The target is a bacterial arsenate reductase of the glutaredoxin-dependent kind, an enzyme that reduces arsenate to arsenite. The site lies near its N-terminus, where a helix and the neighbouring strands and loops present a small hydrophobic patch among charged side chains. The binder is a 112-residue nanobody.

Target sequence: MIKIYHNPRCQKSRTALAYVEERDENIEVVEYLKNPPTAKELKEVLQLLKMKPMDIIRKKETLYIDSYKDKEFTDAQWISILAEHPVLIERPILINKNKAVIARDEATLKSF

Starting nanobody: EVQLVESGGGLVQAGGSLRLSCVASGITISTHFMAWYRQPPGNERDWVATIYRRYIFYADSVKGRFTVSRDNAKNTLYLQMNSLEPEDTATYYCWDETNEIWGQGTLVTVSS

In silico complex, binder last:
Amino acid sequence: MIKIYHNPRCQKSRTALAYVEERDENIEVVEYLKNPPTAKELKEVLQLLKMKPMDIIRKKETLYIDSYKDKEFTDAQWISILAEHPVLIERPILINKNKAVIARDEATLKSF
Amino acid sequence: EVQLVESGGGLVQAGGSLRLSCVASGITISTHFMAWYRQPPGNERDWVATIYRRYIFYADSVKGRFTVSRDNAKNTLYLQMNSLEPEDTATYYCWDETNEIWGQGTLVTVSS
Repeated sequence: MIKIYHNPRCQKSRTALAYVEERDENIEVVEYLKNPPTAKELKEVLQLLKMKPMDIIRKKETLYIDSYKDKEFTDAQWISILAEHPVLIERPILINKNKAVIARDEATLKSF
Repeated sequence: EVQLVESGGGLVQAGGSLRLSCVASGITISTHFMAWYRQPPGNERDWVATIYRRYIFYADSVKGRFTVSRDNAKNTLYLQMNSLEPEDTATYYCWDETNEIWGQGTLVTVSS
């Protein structure tokens, strides 16, 4: 079972879906902009990623630049912000039972 | 050489229906990311829907009204458009994401 947090308008997200679809495994596609992860789900994903919430923020987003850049928040507060504003979540995220990766380049895809 | 040829556009009354076709040559559309885009007069191209293998994704503005389908034997992509509104007026394009090839487009005009 592989889960992908997918944005169909994102080239890297489409590339990741094509990559995992070739692996003959069951794939769950989550369109996270329509069905956002909860704060609890994001915390679990961050643990599998071995990353801090700041590591998965799309920092070129206008919302981030205008409202959150240079602000200090705890990890719990950032997780709540990401759950409320899923546009800020970096994508795609590939998840299996043991690990997760943000699959934005070929090397990361191949490591998964 | 990859070619995409759209057809089925025309003038339709609001509330009406049209079916667009995109005949592909030089590729096997069942294994590619294929998409419909539309360009309203004087505006940028806007994403409508994407199909990849068994996965289909829609823009929120068309979900429930538009249906993408594929006939693999005819290598043809379809867009069934129901409950058409004047704001659906646009040139509709078929897009092969894998080869980055656009069709020529077919004009849909929805009158009130």

All structures and binding effects described here are predicted by computation, not measured. Residues are numbered sequentially along each chain, not by an antibody scheme.

At the start, the nanobody's F33 in CDR1 and Y52, Y55 and F57 in CDR2 surround target L17. In CDR3, E97 pairs with target R14, while in the framework W47 rests against target P8 and R9, and D60 pairs with target K34. Mutations are always in the nanobody, and each variant is built on and compared with the working design, the best one so far.

We begin in CDR2 with Y52E and R53K. Y52 lies against target L17, A18 and E21, and R53 also meets E21. The predicted outcome for binding is a large decline. The variant cannot be placed reliably, so its contacts are unknown. Plausibly, glutamate removes hydrophobic cover from the helix and brings a negative charge close to E21.

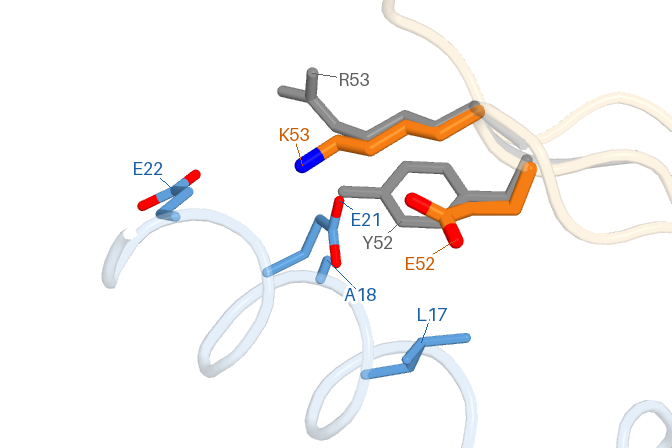
Y52E and R53K laid onto the earlier pose near target L17, A18 and E21, with old side chains gray, new ones orange and target residues blue. Throughout, dashed lines are the polar contacts of just the one model drawn; only those that persist from model to model count as bonds in the text.

Next come F33W, R53H and E97Q. F33 touches target R14 and L17, R53 touches target E21, and E97 forms a salt bridge with target R14 and a hydrogen bond to Q11. The modelled interaction loses much of its strength against the working design. No dependable structure emerges. Crowding by tryptophan or loss of the charge pair could be responsible, but the effects cannot be separated.

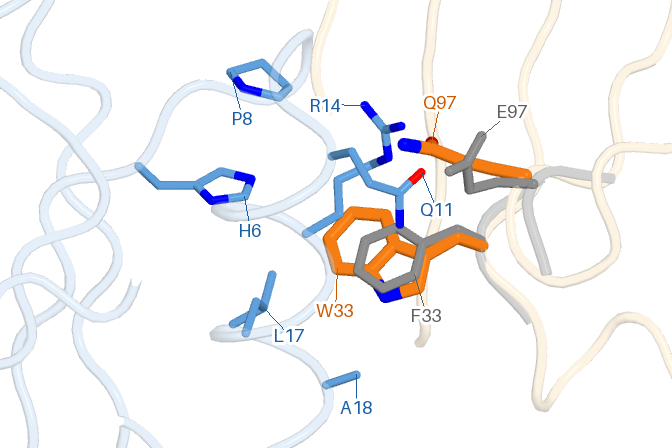
F33W and E97Q laid onto the earlier pose, beside target Q11, R14 and L17.

F33S, R54M and E97Y replace the same two partners of target R14, along with a CDR2 arginine that only grazes target I27. If they are introduced, the predicted verdict for binding is severe impairment. The binder's position becomes uncertain, perhaps because R14 loses both an aromatic neighbour and its countercharge.

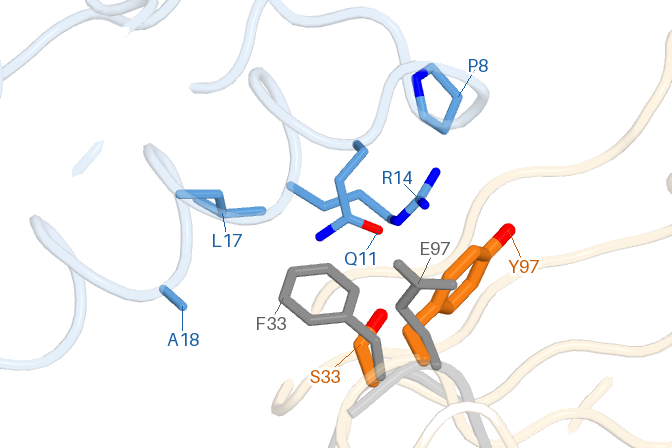
E97Y and F33S superimposed on the earlier pose, near target Q11, R14 and L17.

Consider R53K and E100K, where R53 leans on target E21 and E100, in CDR3, has no steady contact. The pair is predicted to improve binding, and both mutations enter the working design. K53 still leans on E21, and K100 just brushes target Q11. These contacts do little to explain the gain, though a more positive binder may suit the acidic residues of the site.

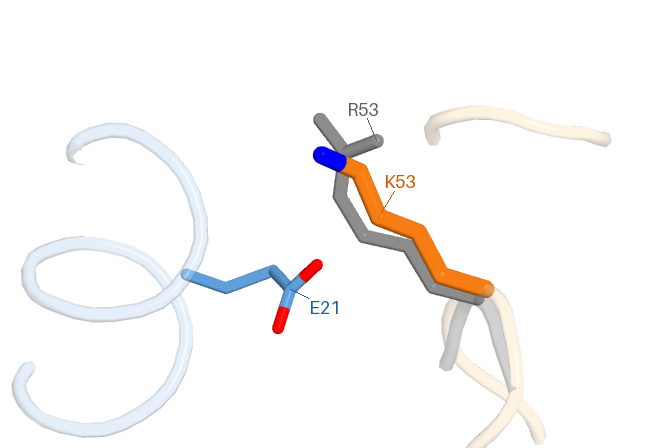
R53K beside target E21.

E97Q and K100Y alter CDR3, replacing the salt bridge partner of target R14 and the lysine near target Q11. Placed in the working design, they shift predicted binding very unfavorably. The nanobody adopts a different pose, with Q97 hydrogen bonding to target Q77 and the backbone of E72, and Y100 lightly touching target K71 and E72. The move suggests that the salt bridge helps hold the binder at its original site.

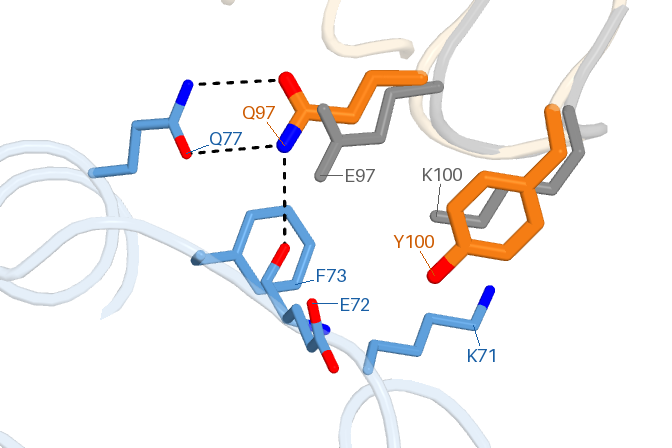
E97Q and K100Y near target K71, E72 and Q77, with the old binder laid onto the new pose.

Y55V and F57Q remove two CDR2 rings. Y55 contacts target L17, E21 and V29, with a hydrogen bond to E21, while F57 sits among target H6, P8, L17, V29 and E31. Assuming the binder acquires both, the complex is expected to be about as stable as before, and the working design stays as it is. The pose changes, however: V55 meets target A18, E21 and E22, and Q57 hydrogen bonds to the backbone of target R14. The new arrangement may compensate for the lost rings, so we cannot conclude that they are dispensable in the original one.

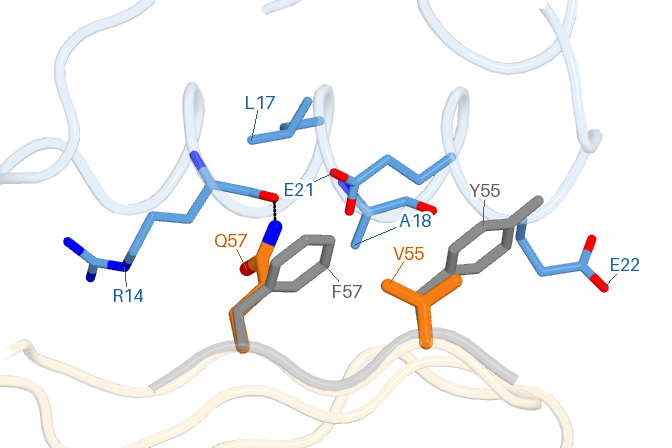
F57Q and Y55V near target R14, A18, E21 and E22, with the old binder laid onto the new pose.

Now the change is F33L with Y58R. In the working design F33 covers target R14, L17 and A18, and Y58 in CDR2 makes a backbone hydrogen bond to target K34. The computed outcome for binding is a decline. R58 keeps that bond, as a backbone interaction allows, but L33 reaches only R14. Reduced coverage of the helix is the likelier cause, although the arginine may contribute.

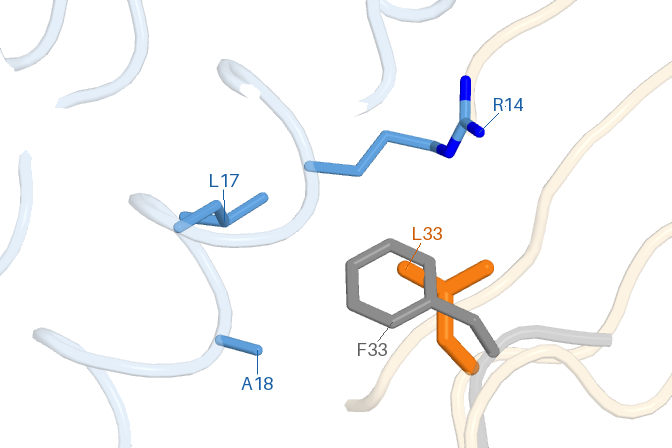
F33L beside target R14, L17 and A18.

Y52R and Y55N put polar side chains in place of two tyrosines that both lie against target L17 and E21. The interaction is predicted to lose a great deal of strength, and the model settles on no clear pose. Arginine could in principle pair with E21, but neither replacement is likely to cover a leucine as well as a ring does.

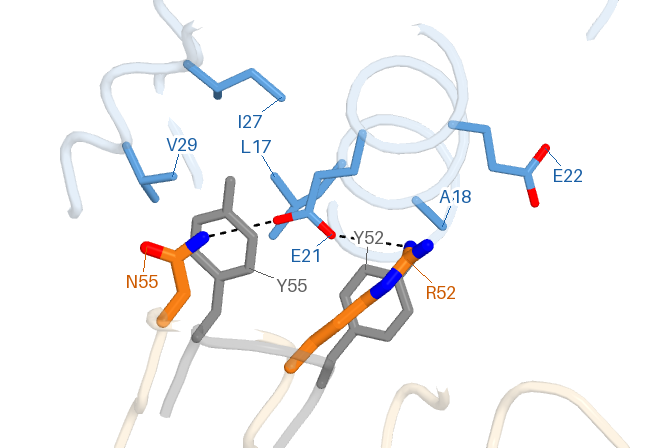
Y52R and Y55N with target L17, A18, E21 and V29.

Y52F and E97I change the ring over target L17, A18 and E21 and the acid paired with target R14. With both introduced, the computed verdict is severe impairment. No contacts can be assigned with confidence. Phenylalanine lacks only a hydroxyl, whereas isoleucine cannot form a salt bridge, so suspicion falls mainly on E97I.

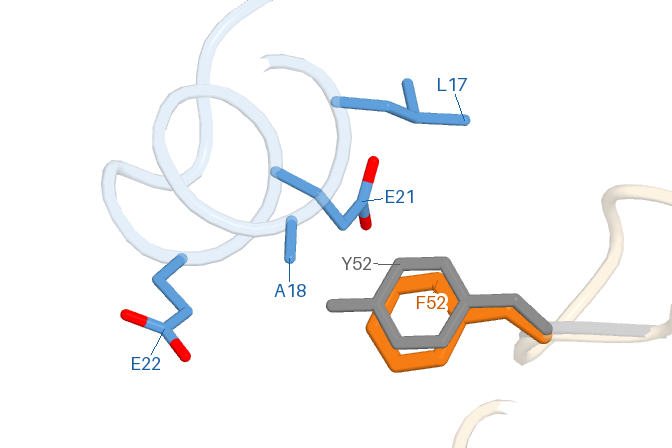
Y52F laid onto the earlier pose, near target L17, A18 and E21.

Take F33V, F57N and Y58T. F33 and F57 flank target L17, with F57 extending to the target's strands, and Y58 bonds through its backbone to target K34. This combination greatly worsens predicted binding and leaves the pose unresolved. Trading the rings for short side chains probably gives up too much buried nonpolar surface.

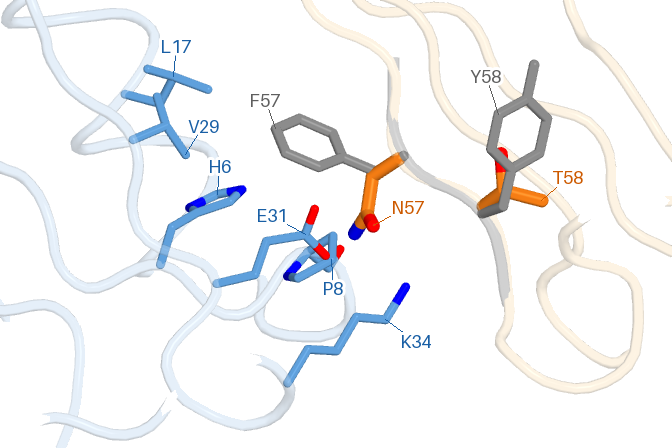
F57N and Y58T superimposed on the earlier pose, near target H6, L17, V29 and K34.

F57I and E97Y affect the ring nestled among target H6, P8, L17, V29 and E31, and the salt bridge to target R14. In the working design they shift modelled binding sharply for the worse. No trustworthy complex results. Isoleucine is hydrophobic but may not fill the space of a flat ring, and the lost charge at position 97 could also account for the result.

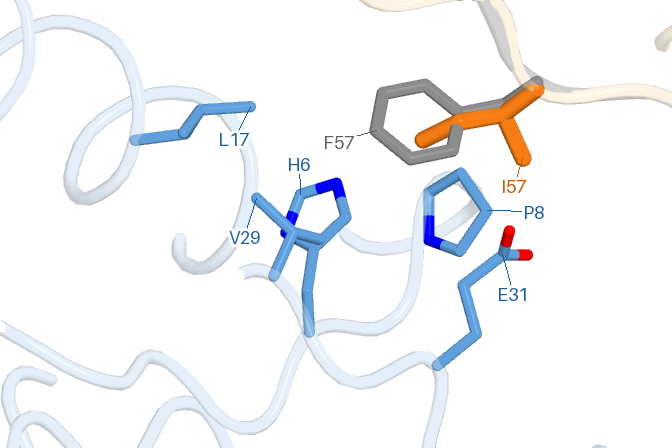
F57I laid onto the earlier pose, among target H6, P8, L17, V29 and E31.

F57K and Y58W replace that same ring over target L17 and V29, and its neighbour bonded to target K34. If the binder acquires them, the complex is predicted to be far less stable. Its geometry is uncertain, but burying a lysine charge against leucine and valine would probably be costly, and the bulkier tryptophan may add strain.

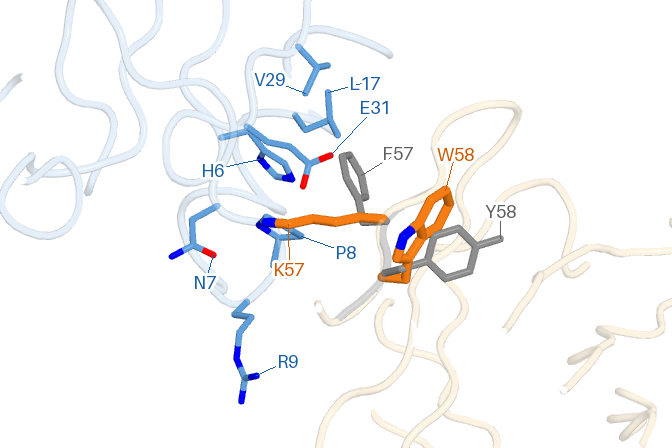
F57K and Y58W laid onto the earlier pose, near target H6, P8, L17 and V29.

Another variant carries Y52V, K53E and K100L. Y52 rests on the target helix at L17, A18 and E21, K53 also touches E21, and K100 skims target Q11. The predicted outcome is a steep decline, with no well-defined pose. E53 may repel target E21, while valine would cover less of the helix than tyrosine.

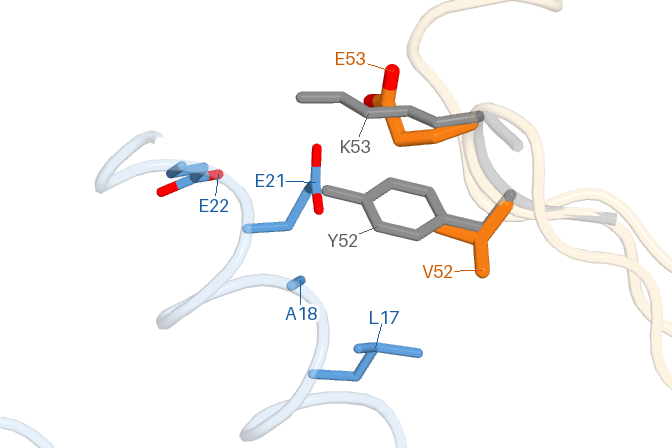
Y52V and K53E superimposed on the earlier pose, near target L17, A18, E21 and E22.

K53L, Y55W and E97S change two neighbours of target E21, including the tyrosine hydrogen bonded to it, and the partner of target R14. The computed interaction is much weaker than that of the working design. The binder again lacks a reliable placement. Removing complementary charges at two points on the helix is a reasonable explanation, so tryptophan at position 55 cannot be judged separately.

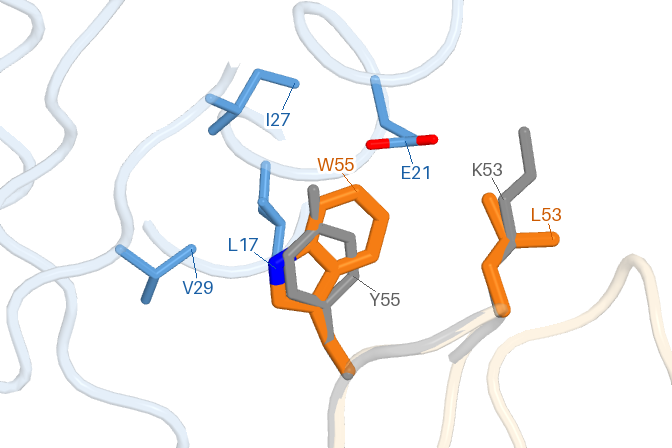
Y55W and K53L laid onto the earlier pose, near target L17, E21, I27 and V29.

F33K and E97R replace the ring over target R14, L17 and A18 and the acid that pairs with R14. Once they are introduced, the expected verdict is heavy impairment. The new contacts cannot be determined, but two added positive charges beside a target arginine would presumably be repelled.

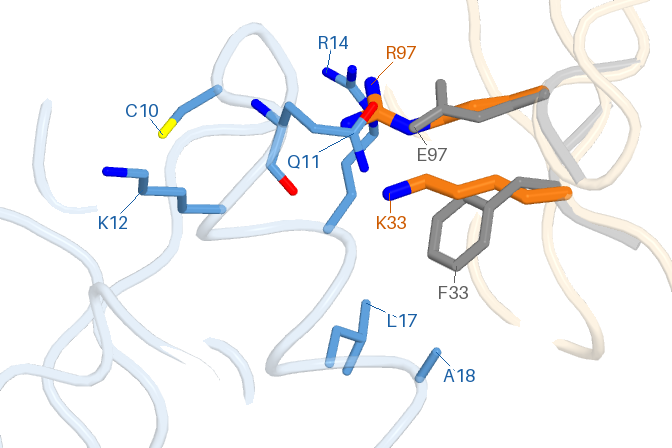
F33K and E97R laid onto the earlier pose, near target Q11, R14 and L17.

Consider Y55L, F57A and Y58M, where the first two residues share target L17 and V29 and the third bonds to target K34. Together they are predicted to worsen binding greatly, and no convincing pose is found. All three replacements are nonpolar, which suggests that size and shape matter here as well as hydrophobicity.

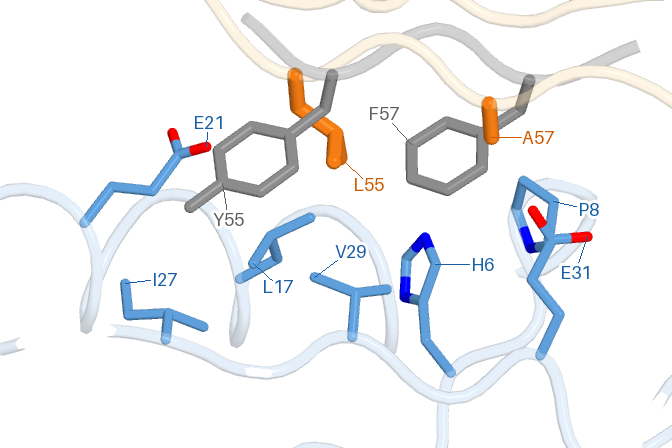
Y55L and F57A with target H6, P8, L17, E21 and V29.

Y52F, I56K and E97D change the ring on target L17, A18 and E21, a CDR2 residue without a steady contact, and the partner of target R14. Placed in the working design, they shift predicted binding favorably, and all three are kept. F52 retains the tyrosine's contacts, D97 retains the salt bridge, and K56 makes no lasting contact. Elsewhere, binder K100 comes near the like charge of target R14, and binder D46 loses a salt bridge to target R9. The contacts do not explain the gain, and no single mutation can take the credit. Still, the presence of Y52F here supports the idea that E97I caused the earlier loss.

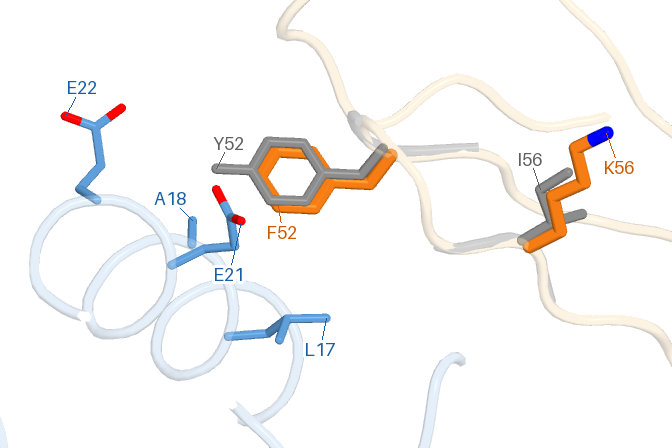
Y52F and I56K, shown with target L17, A18, E21 and E22.

This variant is the best design overall, carrying Y52F, R53K, I56K, E97D and E100K. It is predicted to bind far better than the starting nanobody, with moderate confidence in the modelled interface.

Final nanobody: EVQLVESGGGLVQAGGSLRLSCVASGITISTHFMAWYRQPPGNERDWVATIFKRYKFYADSVKGRFTVSRDNAKNTLYLQMNSLEPEDTATYYCWDDTNKIWGQGTLVTVSS

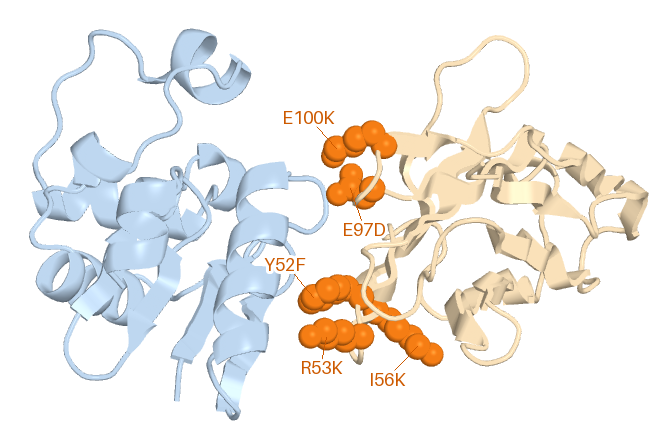
The whole final complex, with the target pale blue, the binder pale orange and side chains that differ from the start as orange spheres.

What does this target want from a binder? The predictions favor aromatic side chains at binder positions 33, 52, 55 and 57, gathered around target L17, with either phenylalanine or tyrosine at 52. They also favor an acid at 97 facing target R14: glutamate and aspartate both serve, and every variant lacking that charge fares far worse, though each carries other mutations too. Positive side chains appear to suit target E21, which forms salt bridges with binder K53 and R54 in the final model. Around the edge, binder W47 covers target P8 and R9, binder D60 and the backbone of Y58 hold target K34, and binder K100 hydrogen bonds to target Q11.

The predictions argue against acids near target E21, against neutral or positive residues at 97, and against small, aliphatic or polar replacements for the four rings. The only variant that gives up any of those rings without a predicted cost does so in a different pose. For this pose, the favored binder keeps its aromatic cover over target L17 and meets R14 and E21 with opposite charges.